# A nanobody against ribosomal protein L9

A phenylalanine in a loop, with several nanobody side chains gathered around it, is the landmark of this site. The target is 50S ribosomal protein L9 from Bdellovibrio bacteriovorus, possibly just one domain of it.

Target sequence: MQRVAEAKKKKALAERQELLNKINGTTVTFKLAAGETDKLFGTVTTTDISKELQKMGHSVDRRDIHLEEPIKVLGQHKAVVRYSEGMEAKIQIAVERA

Starting nanobody: EVQLVESGGGLVQPGGSLRLSCTTSTSFSNVASIGWYRQAPGKQRELVASIYSDGDTDYADSMKGRFTISRDNARNTVFLEMNNLTTEDTAVYYCNAYVWVGRIYVTAYWGQGTQVTVSS

Backbone model:
């Protein structure tokens, strides 16, 4: 019983690390309308980023995605997918005028 | 499909006033922003004024103080009050709306335009 639990935990950690390796340094692109000052009509959230990553084939829970500030304008933004200390990936969020 | 119907354009003397209206075929609860652009012959289309769903407004600098945008949510209608008109204000005025099609995505709709002519 304990050997099976340890094997499952090791497999889960390996799968997360493999996912992080695949997404580290990638760009998630949103093509959105914006007002005259590049202000978006809404806010791009971690939920939106999670959904876009899912479309790219990467299953990442929104709670593991971190933004320094809400994304409210066009341009380049950074997000971090973090599971624990030392298990993280940095991704670029490109918000382009549609 | 959303339709925008403009009215209130016409001929006015310098110093005069006009009120433009634009009625949408959709509820303003579906509209992220609505407003007015204009295009004079040989010029690029330019913002006049917009009003956002949160009530925030955006005016081109040259229109500030002379033009006022407002809306009537119950009638799905946006208004542009234009005062102290000059010949420089002669243009086709277009109603423009951004309508939600997803959580962060919009589609733009444009009216057919209404002519405003300021002439002696």
């Amino acid at each position: 019983m304990q050997r099976v639990a340890e094997a499952k935990k090791k497999k889960a950690l390996a799968e997360r690390q493999e996912l992080l390796n695949k997404i580290n340094g990638t760009t998630v692109t949103f093509k959105l309308a914006a007002g005259e000052t590049d202000k978006l009509f809404g806010t791009v959230t971690t939920t939106d980023i999670s959904k876009e990553l899912q479309k790219m084939g990467h299953s990442v829970d929104r709670r593991d995605i971190h933004l320094e500030e809400p994304i409210k304008v066009l341009g380049q933004h950074k997000a971090v997918v973090r599971y624990s200390e030392g298990m993280e990936a940095k991704i670029q969020i490109a918000v382009e005028r549609a | 499909e959303v339709q925008l119907v403009e009215s209130g354009g016409g001929l006015v003397q310098p110093g005069g006033s006009l009120r433009l209206s634009c009625t949408t075929s959709t509820s303003f609860s579906n509209v992220a922003s609505i407003g007015w652009y204009r295009q004079a012959p040989g010029k690029q289309r330019e913002l006049v004024a917009s009003i956002y769903s949160d009530g925030d407004t955006d005016y081109a600098d040259s229109m500030k103080g002379r033009f006022t945008i407002s809306r009537d949510n119950a009638r799905n209608t946006v208004f542009l009050e234009m005062n102290n008109l000059t010949t420089e204000d002669t243009a086709v005025y277009y109603c423009n709306a951004y309508v939600w099609v997803g959580r962060i995505y919009v589609t733009a709709y444009w009216g057919q335009g209404t002519q405003v002519t300021v002439s002696s």

All structures and binding outcomes here are computed predictions, and none has been measured. Numbering runs sequentially along each chain rather than following an antibody scheme.

The landmark is target Phe41, contacted at the start by all three of the nanobody's binding loops, CDR1, CDR2 and CDR3. CDR2 also reaches target Lys39, while CDR3 extends to target Phe30, Leu32 and Asp48. Each trial mutates the incumbent, the best design so far, and is compared with it.

## Trial 1: R103F

Q: Arg103 in CDR3 forms a salt bridge with target Asp48 and a hydrogen bond to the backbone of target Thr43. What does phenylalanine do here?

A: The variant ranks far lower and cannot be placed reliably on the target. Phenylalanine has neither a charge nor a side-chain hydrogen-bond donor, so it probably removes a polar anchor.

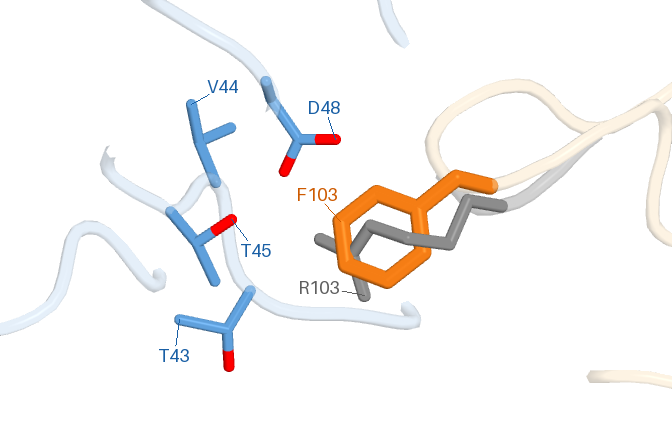
R103F laid onto the earlier pose near target Thr43 and Asp48, with the old side chain gray, the new one orange and target residues blue. The close-ups each come from a single predicted structure, whose polar contacts are dashed; some don't hold up in repeat predictions, and the text doesn't count them.

## Trial 2: W100L

Q: Trp100 in CDR3 rests against target Phe41. How does leucine compare?

A: Predicted affinity is lower, and the pose becomes uncertain. Leucine is still hydrophobic, but likely cannot replace the broad, flat face that tryptophan offers another ring.

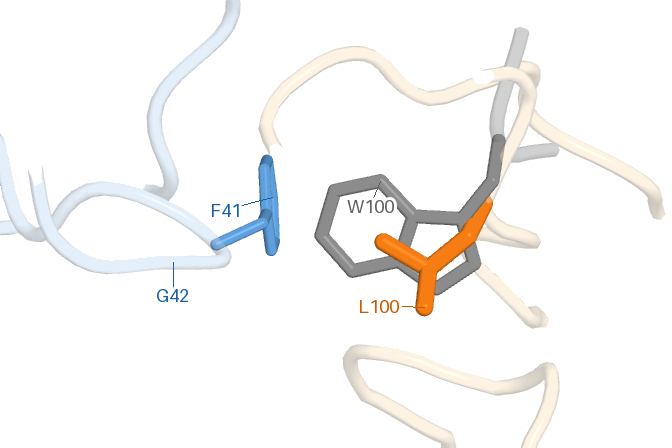
W100L beside target Phe41 and Gly42.

## Trial 3: S33V/Y52M/V106P

Q: Ser33 in CDR1, Tyr52 in CDR2 and Val106 in CDR3 all touch target Phe41. What if they become valine, methionine and proline?

A: The predicted loss is large, with no dependable pose. Valine adds bulk, methionine removes a ring and proline constrains the backbone, and any of these could disturb the fit.

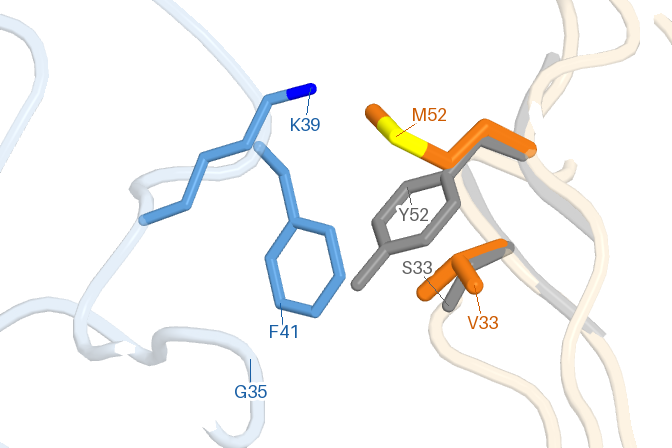
Y52M and S33V laid onto the earlier pose near target Gly35, Lys39 and Phe41.

## Trial 4: W100V

Q: What follows when Trp100, against target Phe41, becomes the small, branched valine?

A: This design is inferior by the score, and its placement is unclear. As with leucine, an aliphatic side chain probably covers too little of the target's ring.

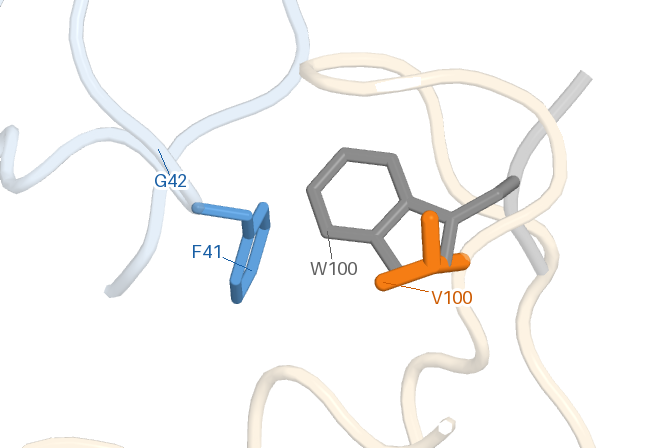
W100V beside target Phe41 and Gly42.

## Trial 5: Y52F/Y98H/Y105S

Q: Tyr52 touches target Phe41. In CDR3, Tyr98 touches target Ala33 and Phe41, and Tyr105 lies against target Leu32. How do phenylalanine, histidine and serine fare in their places?

A: The variant ranks lower. Phe52 meets target Lys39 and Phe41, but His98 keeps only Phe41 and Ser105 makes no lasting contact. The nanobody's Ile104 also loses target Phe30 and Asp48. CDR3 seems to loosen, though no single mutation can be blamed.

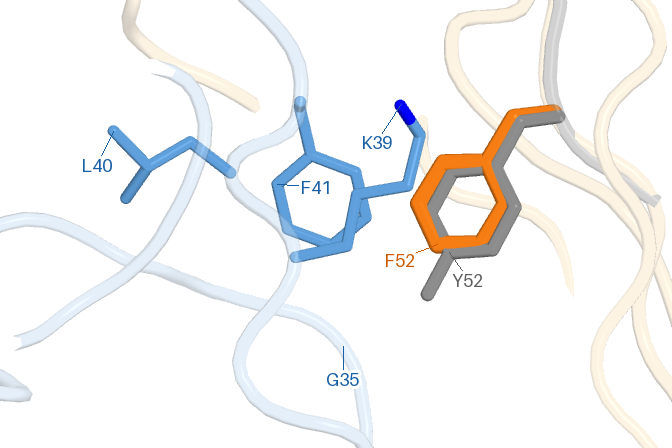
Y52F near target Lys39, Leu40 and Phe41, with the old binder laid onto the new pose.

## Trial 6: Y52F

Q: What happens if the only change is removing the hydroxyl from Tyr52, next to target Phe41?

A: Predicted affinity is higher, and Y52F becomes the incumbent. Phe52 keeps target Phe41 and adds Lys39, perhaps because the ring settles more easily against the lysine's hydrocarbon stem. The previous trial's loss therefore probably involves its CDR3 mutations.

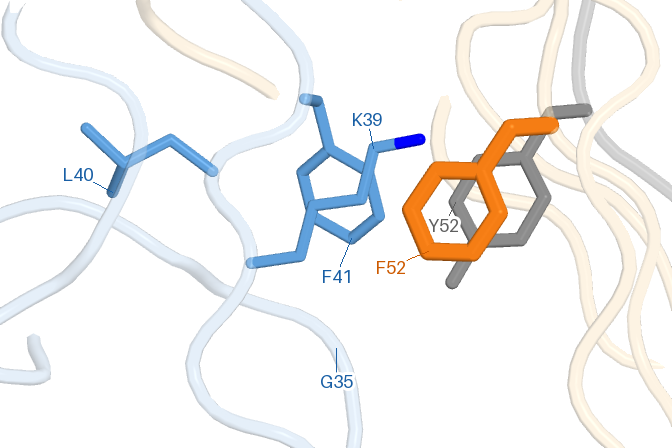
Y52F among target Gly35, Lys39, Leu40 and Phe41.

## Trial 7: D58F

Q: Asp58 in CDR2 only grazes target Glu36 and Thr37. What is the effect of phenylalanine there?

A: The design ranks far lower, and no trustworthy pose emerges. The aspartate's faint contacts do not explain so large a drop, though the new ring may fit poorly among its present neighbours.

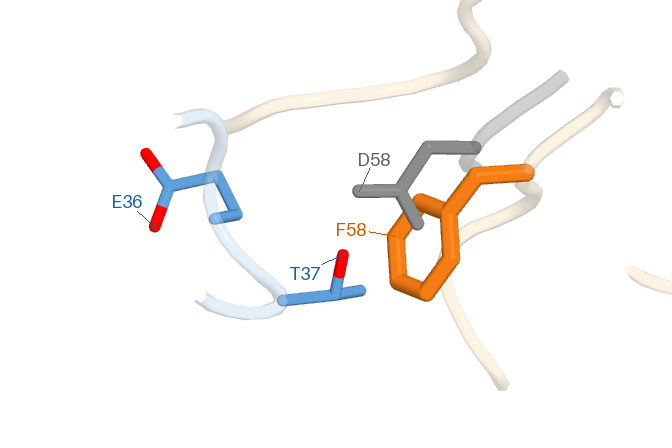
D58F beside target Glu36 and Thr37.

## Trial 8: S33A

Q: Ser33 in CDR1 touches target Phe41. Does it matter if alanine takes its place?

A: Predicted affinity is about the same, and the incumbent stays. The nanobody's Ala33 still touches target Phe41, suggesting that the serine hydroxyl contributes little.

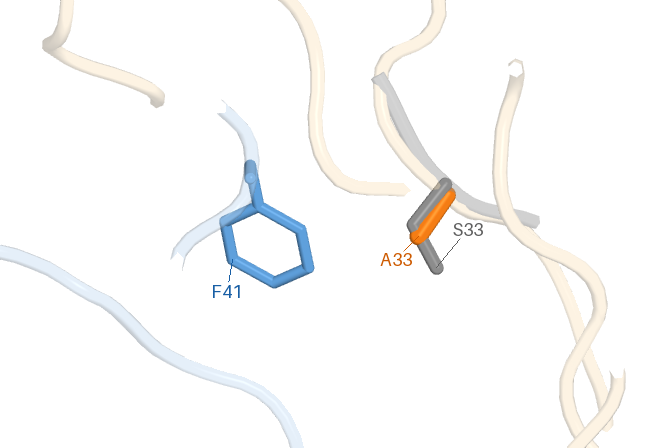
S33A next to target Phe41.

## Trial 9: F52L/R103Y/Y105F

Q: Phe52 contacts target Lys39 and Phe41, Arg103 bonds to target Thr43 and Asp48, and Tyr105 touches target Leu32. What do leucine, tyrosine and phenylalanine bring?

A: They bring a large predicted loss and an unresolved pose. Losing the arginine is a plausible cause, given trial 1, but the other mutations may contribute.

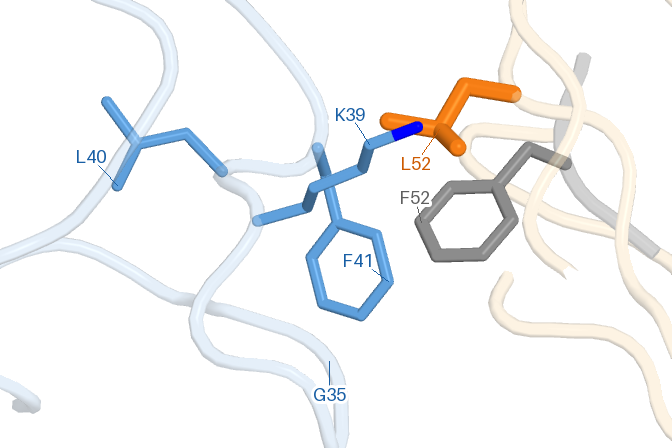
F52L among target Gly35, Lys39, Leu40 and Phe41.

## Trial 10: F52Y/D56E/D58F

Q: In CDR2, Phe52 touches target Lys39 and Phe41, Asp56 forms a salt bridge with that lysine, and Asp58 brushes target Glu36 and Thr37. How does a set of tyrosine, glutamate and phenylalanine rank?

A: It ranks lower. Glu56 preserves the salt bridge and Phe58 lies against target Glu36 and Thr37, while Tyr52 keeps only Phe41. Undoing Y52F may account for part of the loss.

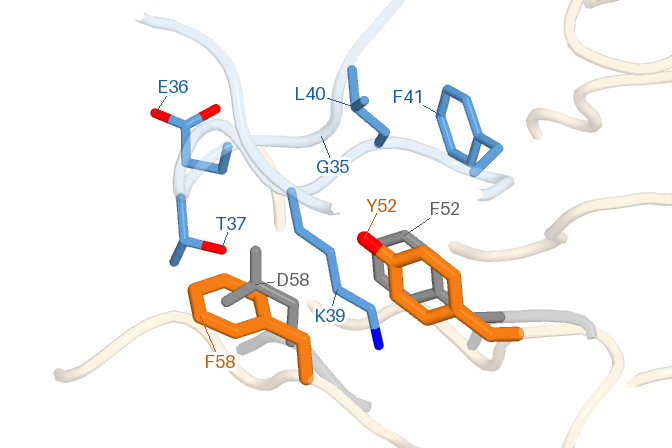
F52Y and D58F near target Glu36, Thr37, Lys39 and Phe41.

## Trial 11: D58R

Q: Asp58 sits at the fringe of target Glu36 and Thr37. What comes of reversing its charge with arginine?

A: The variant is far inferior by the score and has no well-defined pose. Arginine could in principle pair with the glutamate, but target Lys39 is also nearby, so repulsion or crowding may outweigh any attraction.

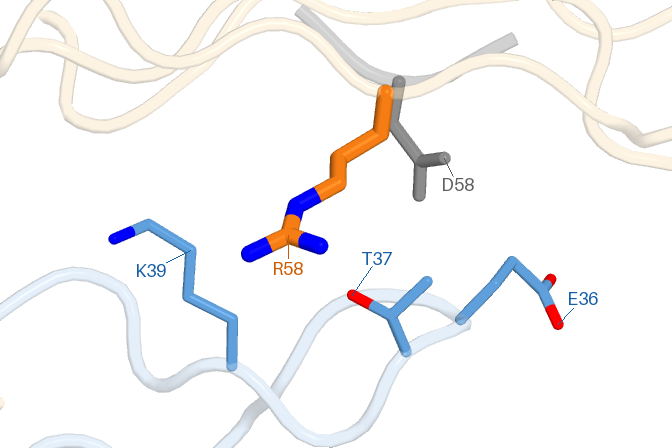
D58R near target Glu36, Thr37 and Lys39.

## Trial 12: D58Q/R103Y/V106I

Q: Asp58 skims target Glu36 and Thr37, Arg103 holds target Thr43 and Asp48, and Val106 touches target Phe41. What if they become glutamine, tyrosine and isoleucine?

A: Predicted affinity is far lower, with no reliable placement. Every replacement of Arg103 so far accompanies a large loss, although its share here cannot be separated.

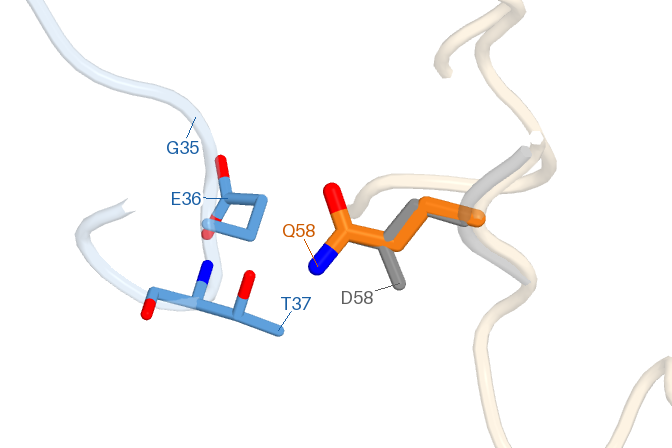
D58Q laid onto the earlier pose near target Gly35, Glu36 and Thr37.

## Trial 13: S33A/F52Q/D58F

Q: Ser33 touches target Phe41, Phe52 touches target Lys39 and Phe41, and Asp58 lightly meets target Glu36 and Thr37. How do alanine, glutamine and phenylalanine fare together?

A: The result is a predicted gain, and this design becomes the incumbent. The nanobody's Ala33 and Gln52 contact target Phe41, Phe58 settles against target Glu36 and Thr37, and Arg103 now also packs against target Asp48.

Since S33A alone changes little and D58F alone ranks far lower, context evidently matters. Flexible Gln52 may accommodate Phe58 better than a ring at 52 does, but F52Q is not tested alone.

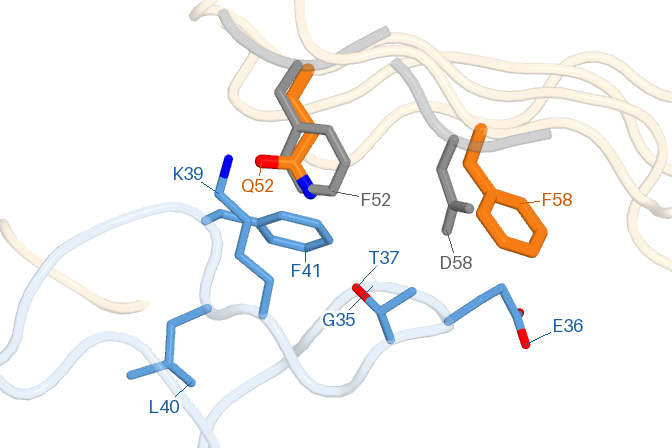
F52Q and D58F near target Glu36, Thr37, Lys39 and Phe41.

## Trial 14: V106T

Q: Val106 in CDR3 leans on target Phe41. What does threonine, similar in shape but polar, change?

A: The variant is superior by the score and takes over as incumbent. Thr106 makes only glancing contact with target Ala33 and Phe41, so the contacts do not explain the gain. The hydroxyl may suit a partly exposed position or favor the loop's bound shape.

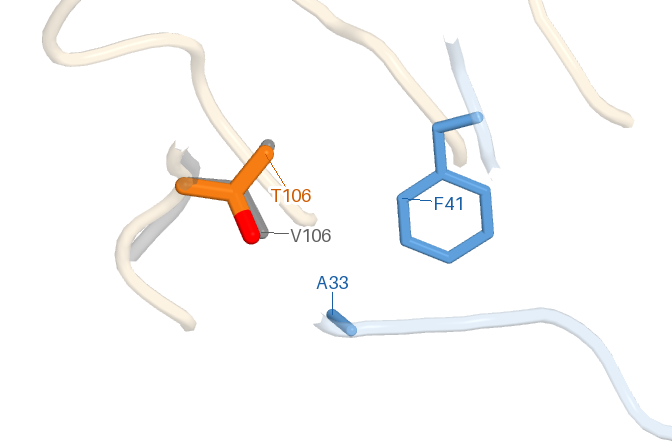
V106T near target Ala33 and Phe41.

## Trial 15: A33I

Q: The nanobody's Ala33 sits against target Phe41. How does the larger isoleucine do?

A: It ranks far lower, leaving the pose in doubt. Serine and alanine both fit here, whereas isoleucine and the earlier valine-containing variant rank poorly, which suggests little room for a branched side chain.

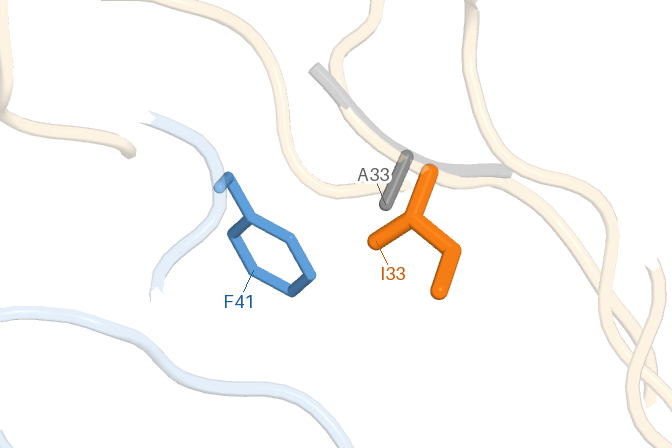
A33I next to target Phe41.

## Trial 16: Y98L

Q: Tyr98 in CDR3 spans target Ala33 and Phe41. What is the outcome with leucine?

A: Predicted affinity is lower. Leu98 retains target Phe41 but loses target Ala33, as histidine did in trial 5. Tyrosine's longer reach probably lets it touch both.

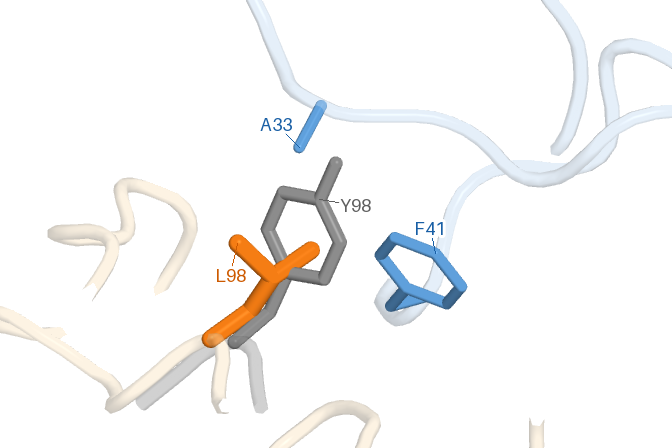
Y98L near target Ala33 and Phe41.

## Trial 17: A32W/D54E/T106N

Q: Ala32 in CDR1 touches target Phe41, Asp54 in CDR2 forms a salt bridge with target Lys39, and Thr106 grazes target Ala33 and Phe41. What follows from tryptophan, glutamate and asparagine?

A: A large predicted loss follows, and the complex cannot be modelled with confidence. Tryptophan could crowd the space that alanine occupies, but the three effects cannot be told apart.

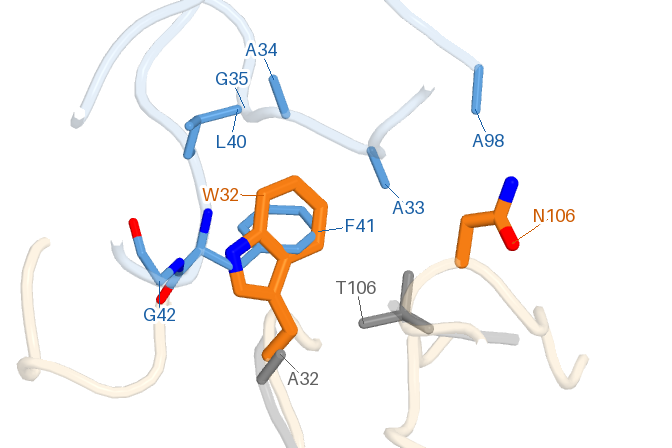
A32W and T106N laid onto the earlier pose near target Ala33, Gly35, Leu40 and Phe41.

## Trial 18: I104M

Q: Ile104 in CDR3 nestles against target Phe30, Leu32 and Asp48. How does methionine compare?

A: The design is far inferior by the score. Met104 touches the same residues, so the contacts alone give no explanation. Branched, stiffer isoleucine may fill this largely hydrophobic patch more snugly than a flexible chain.

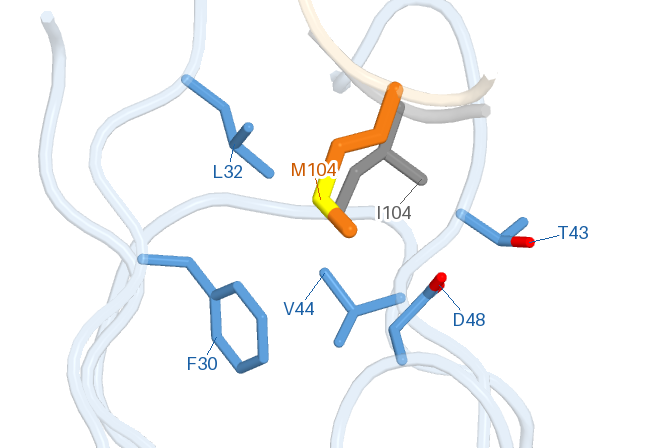
I104M near target Phe30, Leu32 and Asp48.

## Trial 19: W100Y

Q: Trp100 lies against target Phe41. What happens with another aromatic residue, tyrosine?

A: Predicted affinity is far lower. Tyr100 hydrogen-bonds to the backbone of target Phe41, but the packing contact is gone. Together with leucine and valine, this suggests that the position depends on tryptophan's large double ring.

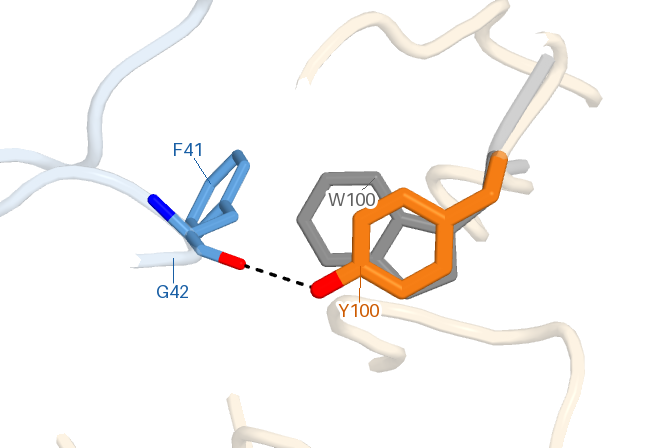
W100Y beside target Phe41 and Gly42.

## The final design

The best design comes from trial 14 and carries S33A/Y52Q/D58F/V106T relative to the start. It ranks far higher than the starting nanobody, and its predicted interface is moderately confident.

Final sequence: EVQLVESGGGLVQPGGSLRLSCTTSTSFSNVAAIGWYRQAPGKQRELVASIQSDGDTFYADSMKGRFTISRDNARNTVFLEMNNLTTEDTAVYYCNAYVWVGRIYTTAYWGQGTQVTVSS

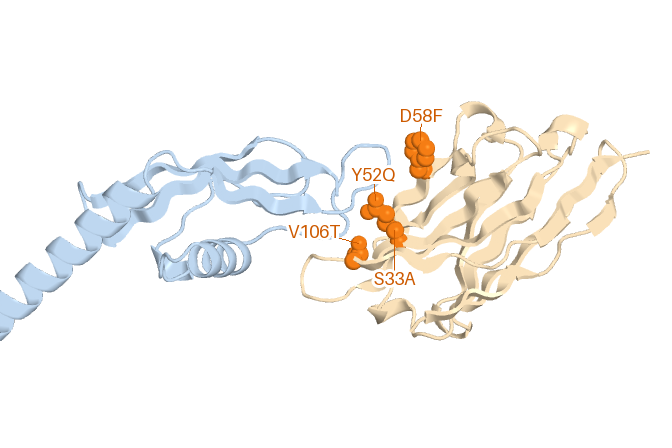
The final complex, with the target pale blue, the binder pale orange and side chains that differ from the start as orange spheres.

## What this target wants from a binder

The predictions favor surrounding target Phe41 with large rings in CDR3, Trp100 and Tyr98, and small side chains in CDR1. Binder position 33 accepts serine or alanine. The evidence for keeping Ala32 small is weaker, since it changes only alongside other mutations.

They also favor Arg103 for target Asp48 and the Thr43 backbone, and Ile104 for the patch at target Phe30 and Leu32. Tyr105 adds contact with that leucine, though it is never varied alone. At binder position 106, threonine is preferred to valine for reasons the contacts leave open.

In CDR2, the best-ranked design offers Asp54 and Asp56 to target Lys39, Gln52 to target Phe41 and Phe58 to target Glu36. Phe58 is favored only in the combination with Gln52 and the binder's Ala33.

The predictions argue against replacing Trp100 or Arg103, shortening Tyr98, putting branched bulk at binder position 33, and using arginine at 58 or methionine at 104. Even a substitution that preserves every contact or adds a hydrogen bond can lower predicted affinity.